# Minibinder replacements against NusG

The target is the transcription termination/antitermination protein NusG.

Target sequence: MMDWYAIQTYSGSEQSVKKAIENLANDHNIRDRIQEIIVPTEDIIEVSKKSKTKVTERSLYPGYVFIKVDLDTVLWHKIQSLPRVSRFIGENKKPTPLSEADIGHILEKMNNRAAPKPKIFFEQGEVVRVVEGPFANFTATVEEYDVEHRKLKLNVSIFGRNTPIEILHSQVEKII

Starting binder: SLMILRMTERNAATVRRVMREMREELAAGGLSEGEARQVRREYGVFEPILASLLREIEAERNQ

Computed backbone of the complex, before any changes:
């Protein structure tokens, strides 16, 4: 009987643990007992100070690997003995299968993964140019960046007059 | 959206404040002729900005 389980790992080690489980399965000729190993991720687009675009993966569930497996006591202990594995999640220190609701939610988030989401950083004092809206073509300095709402508070210089405004980060470009 | 409407309203309020300050500068009588001319030119730049913000507010309210 194959069920889904959650394995707690060190944060940042999820892919290493996935690979270690795959190697374990190959080495012991038990691939048929492991149906699927997943590390749910999202892609983030980062723009550096040098305007380089970088796509990075970020774990949706840091410190967890999910596995569909026919688990017994022997395989449980073998997996738990792998480097950077803390434990299987479950009751009374024993692995407990994930509920249909829990695994369904996790799989839905993976299947609805959109194109890489931009993670754009602005620092206080950075000089930008407004490219859309009524303030287009003016330069401004960044006072604050609200990452959650993707808003910037800028001080726009209009003929020396300091005009504090709020706009979306998509309405500016960095001055290179 | 409501966030965009509120943001645009705050921007319009800021522009109105700056324009009011320019009117007060002109009314105070302490500016040279050249300074007053420059302030009037600056005011003329802000007028279409305010008009555009007010149009955006109206458009957002009619959604």
């Amino acid at each position: 009987m194959m069920d889904w389980y959650a394995i707690q790992t060190y944060s940042g080690s999820e892919q290493s643990v996935k690979k270690a489980i795959e190697n374990l399965a190959n080495d012991h000729n038990i691939r048929d007992r492991i149906q699927e190993i997943i590390v749910p991720t999202e892609d983030i687009i980062e723009v550096s100070k040098k305007s380089k675009t970088k796509v990075t993966e970020r774990s949706l569930y840091p410190g967890y690997v999910f596995i569909k497996v026919d688990l017994d006591t022997v395989l449980w202990h073998k997996i738990q003995s792998l480097p950077r594995v803390s434990r299987f999640i479950g009751e009374n220190k024993k692995p407990t299968p994930l509920s249909e609701a829990d695994i369904g939610h996790i799989l839905e988030k993976m299947n609805n993964r959109a194109a890489p989401k931009p993670k754009i950083f602005f620092e206080q004092g950075e000089v930008v140019r407004v490219v859309e809206g009524p303030f287009a073509n003016f330069t401004a300095t960044v006072e604050e960046y609200d990452v959650e709402h993707r808003k910037l508070k800028l001080n726009v210089s209009i003929f020396g007059r300091n005009t504090p405004i709020e706009i979306l980060h998509s309405q500016v470009e960095k001055i290179i | 959206s409501l966030m965009i409407l509120r943001m645009t309203e705050r921007n319009a309020a800021t522009v109105r404040r700056v324009m009011r300050e320019m009117r007060e500068e002109l009314a105070a009588g302490g500016l040279s002729e050249g300074e007053a001319r420059q302030v009037r030119r600056e005011y003329g730049v802000f007028e279409p900005i305010l008009a555009s913000l007010l149009r955006e507010i109206e458009a957002e309210r009619n959604q």

All structures and binding effects described here are inferred by computation, not observed.

## M to I at position 7, E to Y at position 56

In the starting template, binder M7 lies against target K151, E166, I167 and L168, while binder E56 touches target P134. The candidate is expected to be a weaker binder. I7 no longer reaches target I167 or L168, and Y56 finds no lasting partner. Methionine's longer reach may matter, though either replacement could be responsible.

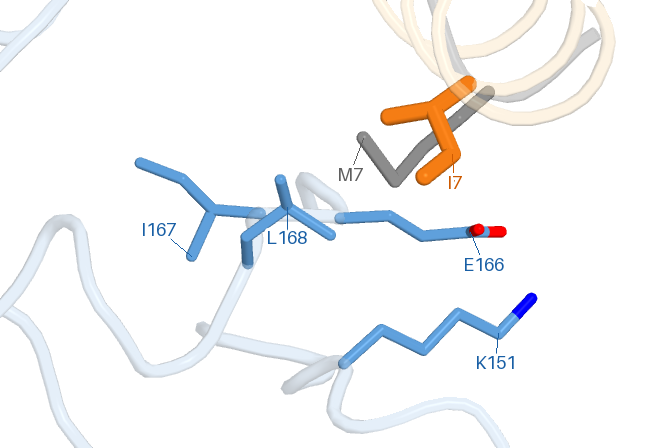
M to I at position 7 beside target K151, E166, I167 and L168, with the old side chain gray, the new one orange and target residues blue. The close-ups each come from a single predicted structure, whose polar contacts are dashed; the discussion ignores those that don't recur across predictions.

## M to G at position 7, N to Q at position 11

Alongside M7, binder N11 touches target I165 and hydrogen bonds to the backbone of target E166. The calculation strongly disfavors this pair and yields no reliable bound arrangement. Glycine removes a well-connected side chain and tends to loosen helices, while glutamine may misplace the amide.

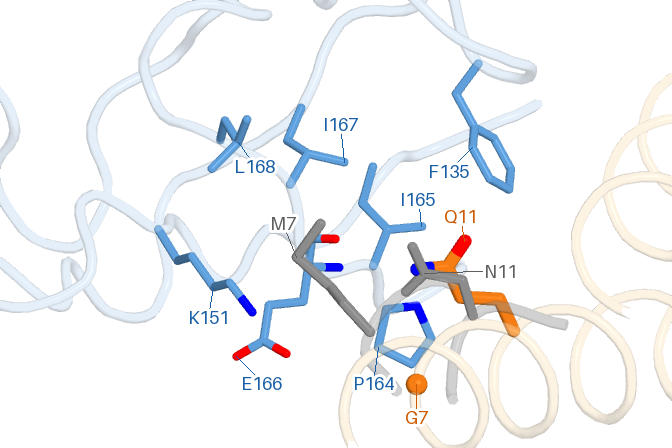
The replacements at positions 7 and 11, with target F135, K151 and P164 through L168.

## E to Y at position 25, V to I at position 45

Binder E25 forms a salt bridge with target R161, and binder V45 rests on target F159. Predicted binding is essentially unchanged, so the template stays. The binder shifts: Y25 meets target F159, I45 grazes target F138, and the salt bridges to R161 disappear. New nonpolar contacts may offset those losses.

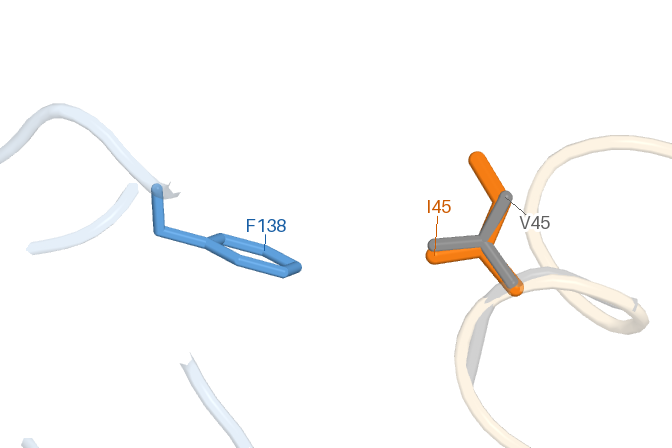
V to I at position 45 near target F138, with the old binder overlaid on the new pose.

## E to D at position 42, S to A at position 52

Binder E42 touches target F159 and pairs with target R161, while binder S52 meets target P134. The candidate comes out about level in the prediction and is not adopted. The shorter D42 retains only F159, and A52 still meets P134. Neither this salt bridge nor the serine hydroxyl appears essential.

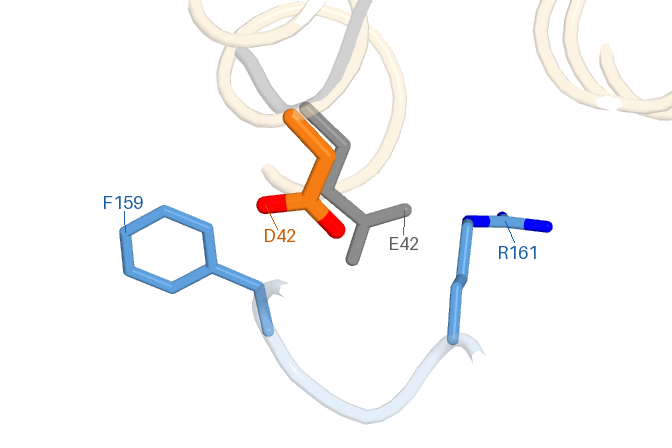
E to D at position 42, with target F159 and R161.

## T to S at position 14, E to R at position 24

Binder T14 rests against target P164, whereas binder E24 has no lasting target contact. Together, the replacements are predicted to improve binding, and this candidate becomes the template. S14 hydrogen bonds to the backbone of P164, and binder V18 gains contact with target R161. Losing a methyl group may let the helix settle against the target strand. R24 makes no steady contact, but an indirect contribution remains possible.

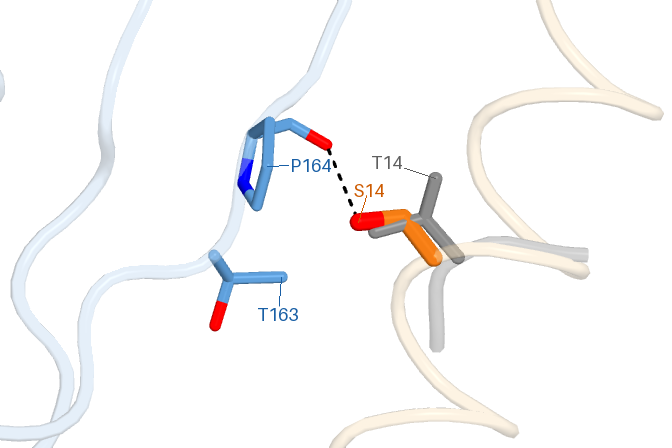
T to S at position 14, with target T163 and P164.

## P to R at position 48, E to M at position 56

Binder P48 sits in the second helix without a steady partner, and E56 now only brushes target P134. The calculation favors this candidate, and both replacements carry forward. M56 settles against P134, although binder E42 loses its salt bridge. Methionine plausibly suits the nonpolar proline ring better than glutamate does. R48 has no lasting target contact, but removing a proline may steady the helix.

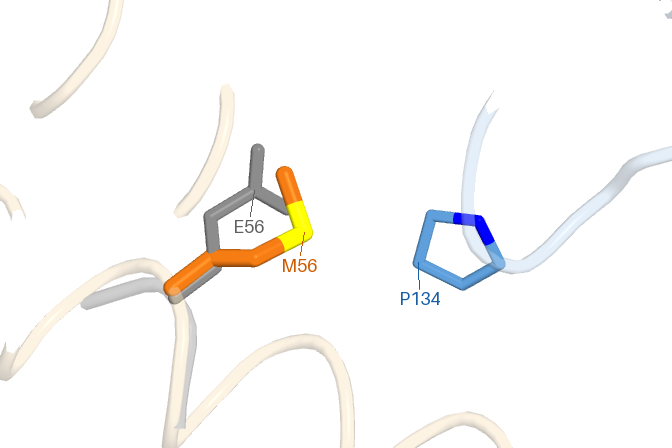
E to M at position 56, with target P134.

## N to Q at position 11, V to I at position 15

Binder N11 now touches target F135 and I165 while bonding to the E166 backbone, and binder V15 also meets F135. The candidate is expected to be a much weaker binder. Both new residues touch F135 and the hydrogen bond survives, but Q11 loses I165 and binder M3 leaves target H149. The extra bulk may pry the first helix away.

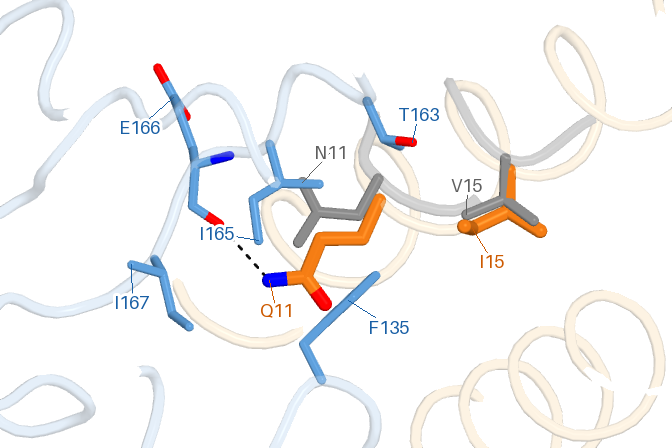
The replacements at positions 11 and 15, with target F135, T163, I165, E166 and I167.

## V to T at position 18, L to M at position 53

Binder V18 contacts target R161 and T163, and binder L53 covers target P134 and F135. This pair comes out behind in the prediction. T18 gains a hydrogen bond to T163 and M53 keeps leucine's partners, while binder M3 loses target H149. The contacts offer no clear explanation, though a new hydrogen bond may not repay the cost of taking a hydroxyl out of water.

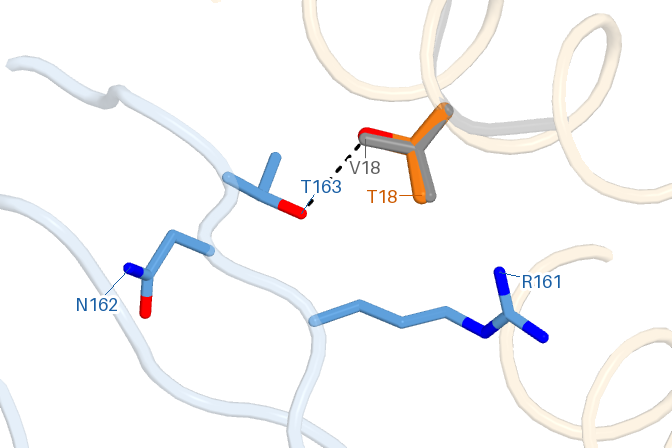
V to T at position 18, with target R161, N162 and T163.

## F to R at position 46, L to P at position 53

Binder F46 lies against target I158 and R161, and L53 against target P134 and F135. The replacements are computed to be highly unfavorable, with no dependable placement of the binder. Proline probably disrupts the second helix, while arginine brings positive charge toward R161.

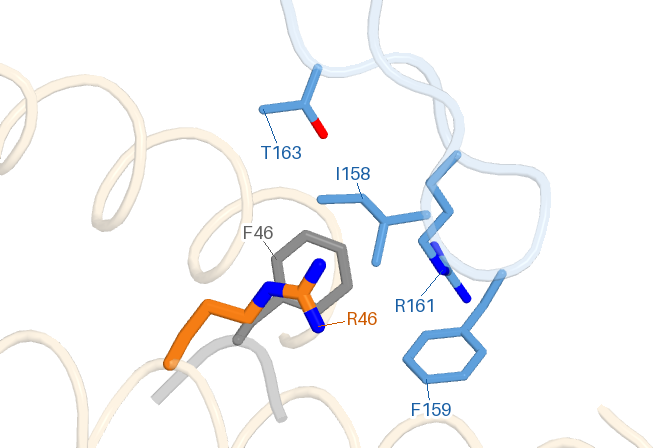
F to R at position 46 with target I158, F159, R161 and T163, the candidate being overlaid on the template's pose.

## F to S at position 46, L to D at position 53

The same nonpolar binder residues, facing target I158, R161, P134 and F135, now become small and polar. This is predicted to impair binding severely. S46 merely skims target F159, and D53 keeps P134 but loses F135. Binder E42 regains its salt bridge, which apparently cannot compensate for the lost hydrophobic cover.

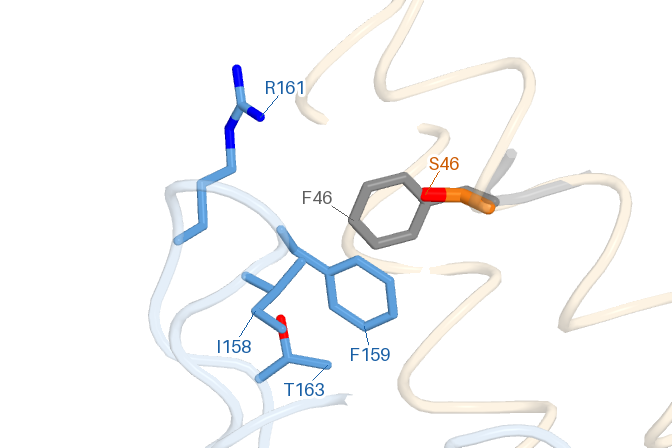
F to S at position 46, with target I158, F159, R161 and T163.

## R to N at position 10, I to Y at position 49

Binder R10 forms a salt bridge with target E166, despite the like charge of nearby target K151. Binder I49 touches target F135. The candidate falls far behind in the prediction. N10 trades the salt bridge for a hydrogen bond, Y49 spreads across target F135, F138 and I158, and binder V18 loses target T163. Lost charge pairing or crowding by the ring could be responsible.

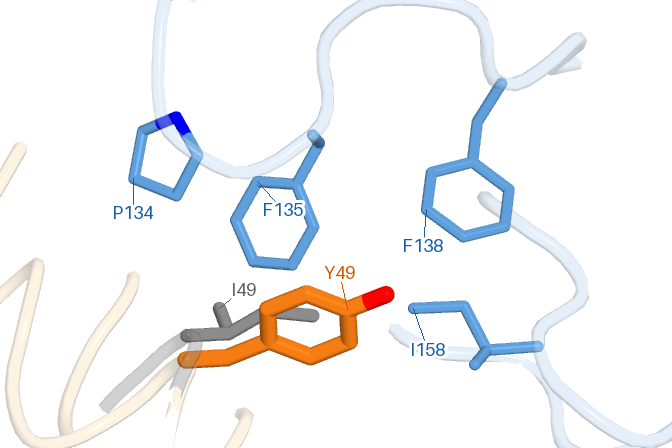
I to Y at position 49, with target P134, F135, F138 and I158.

## V to L at position 45, I to Y at position 49

Binder V45 meets target F159, one helical turn from I49 on target F135. The calculation strongly disfavors enlarging both. L45 retains F159 and Y49 again adds target F138 and I158, but binder F46 loses target R161. Tyrosine is common to both candidates at this site, which suggests, without proving, that it fits poorly despite touching more.

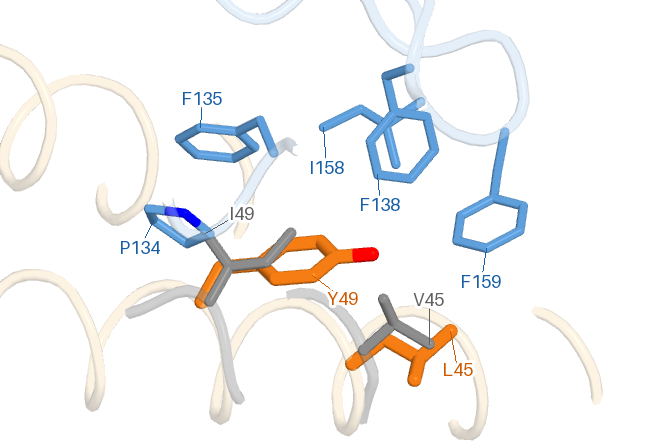
The replacements at positions 45 and 49, with target P134, F135, F138, I158 and F159.

## N to L at position 11, F to Y at position 46

Binder N11 bonds to the target's E166 backbone, and F46 contacts target I158 and R161. A far weaker binder is expected, and its position on the target is uncertain. Leucine's side chain cannot hydrogen bond, and tyrosine may push a hydroxyl into nonpolar surroundings. Their effects cannot be separated.

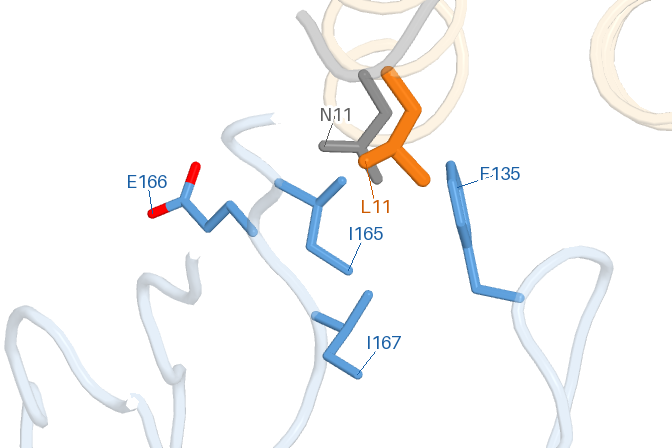
N to L at position 11, with target F135, I165, E166 and I167.

## S to L at position 14, M to R at position 56

Binder S14 bonds to the backbone of target P164, and M56 leans on target P134. This combination is computed to be very unfavorable. L14 touches P164 without the bond, R56 has no lasting partner, and binder V18 loses target R161. Leucine may hold the helix off the strand, while arginine gives up a nonpolar contact.

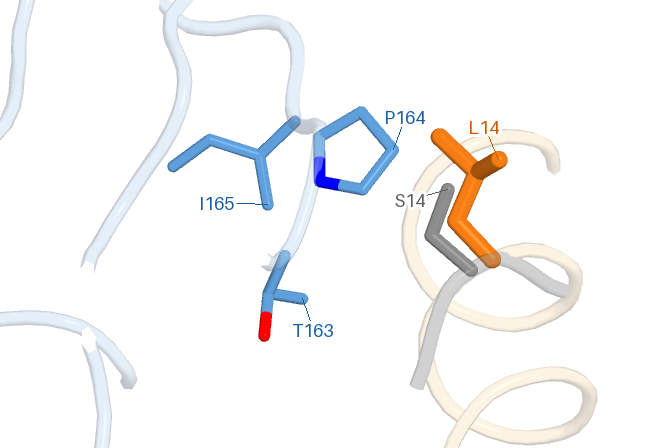
S to L at position 14, with target T163, P164 and I165.

## S to Y at position 14, M to R at position 22

Binder S14 sits at target P164, and binder M22 lies along target R161. The replacements are predicted to impair binding greatly. Y14 touches target P164 and I165 but lacks the backbone bond, R22 sets like charge beside R161, and binder V18 and F46 both lose that arginine. Crowding and repulsion may both contribute.

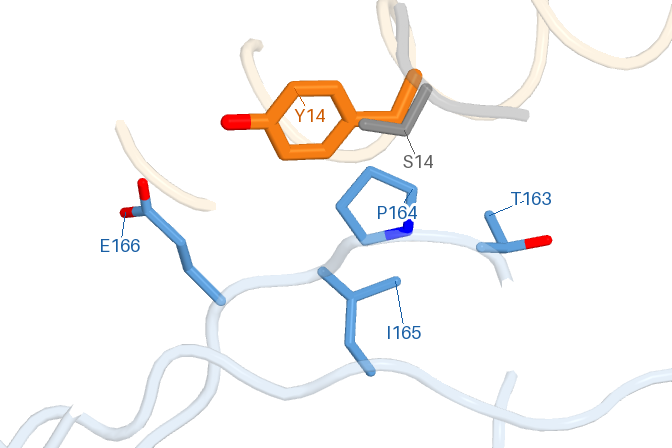
S to Y at position 14, with target T163, P164, I165 and E166.

## V to S at position 45, F to R at position 46

Binder V45 touches target F159, beside F46 on target I158 and R161. The candidate comes out behind, and the template stands. S45 keeps F159, while R46 hydrogen bonds to the backbones of I158 and R161, close to the latter's positive charge. Those bonds may not make up for repulsion and lost nonpolar surface. The predicted loss is milder than when R46 accompanies P53, hinting that proline does additional harm.

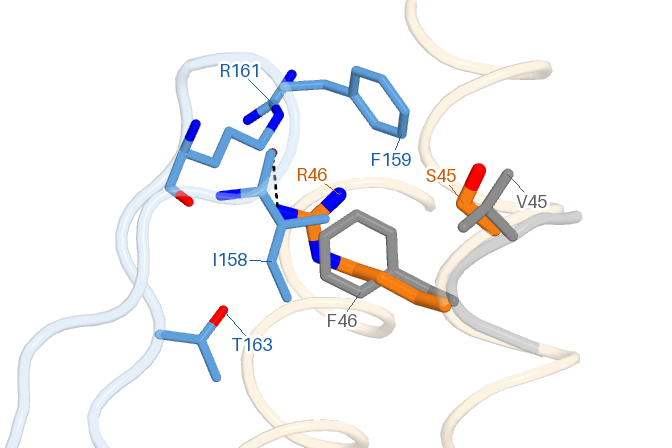
The replacements at positions 45 and 46, with target I158, F159, R161 and T163.

## The resulting design

The best design carries T to S at position 14, E to R at position 24, P to R at position 48 and E to M at position 56. It is expected to be a much stronger binder than the start, and its interface is modelled with confidence.

Final binder: SLMILRMTERNAASVRRVMREMRRELAAGGLSEGEARQVRREYGVFERILASLLRMIEAERNQ

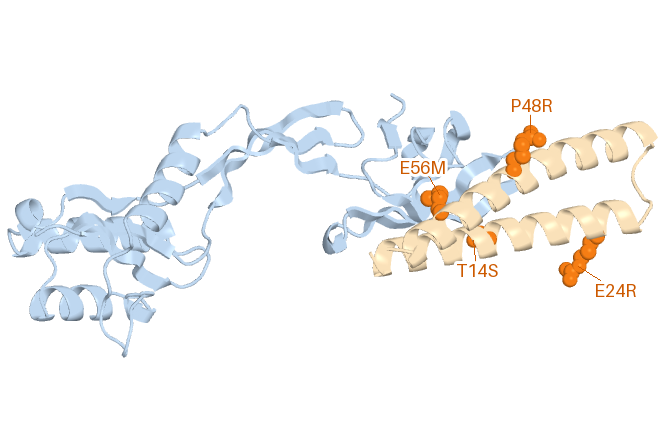
The whole final complex, with the target pale blue, the binder pale orange and side chains that differ from the start as orange spheres.

## What NusG wants from a binder

Because the replacements come in pairs, preferences at single positions remain inferences. Along the target strand from R161 to L168, the predictions favor a closely fitted first helix: a long nonpolar M7, a positive R10 facing target E166, and compact polar N11 and S14 bonding to the target backbone. Small nonpolar V15 and V18 and an uncharged M22 complete that face.

Against target P134, F135, I158 and F159, the predictions favor a mostly hydrophobic second helix, with F46, I49, L53 and M56. Binder positions 25, 42, 45 and 52 appear to allow some variation. Candidates fare worse in the calculation when they add bulk at positions 11, 14 or 49, put glycine or proline at helical contact sites, make the hydrophobic face polar, or bring positive charge beside target R161.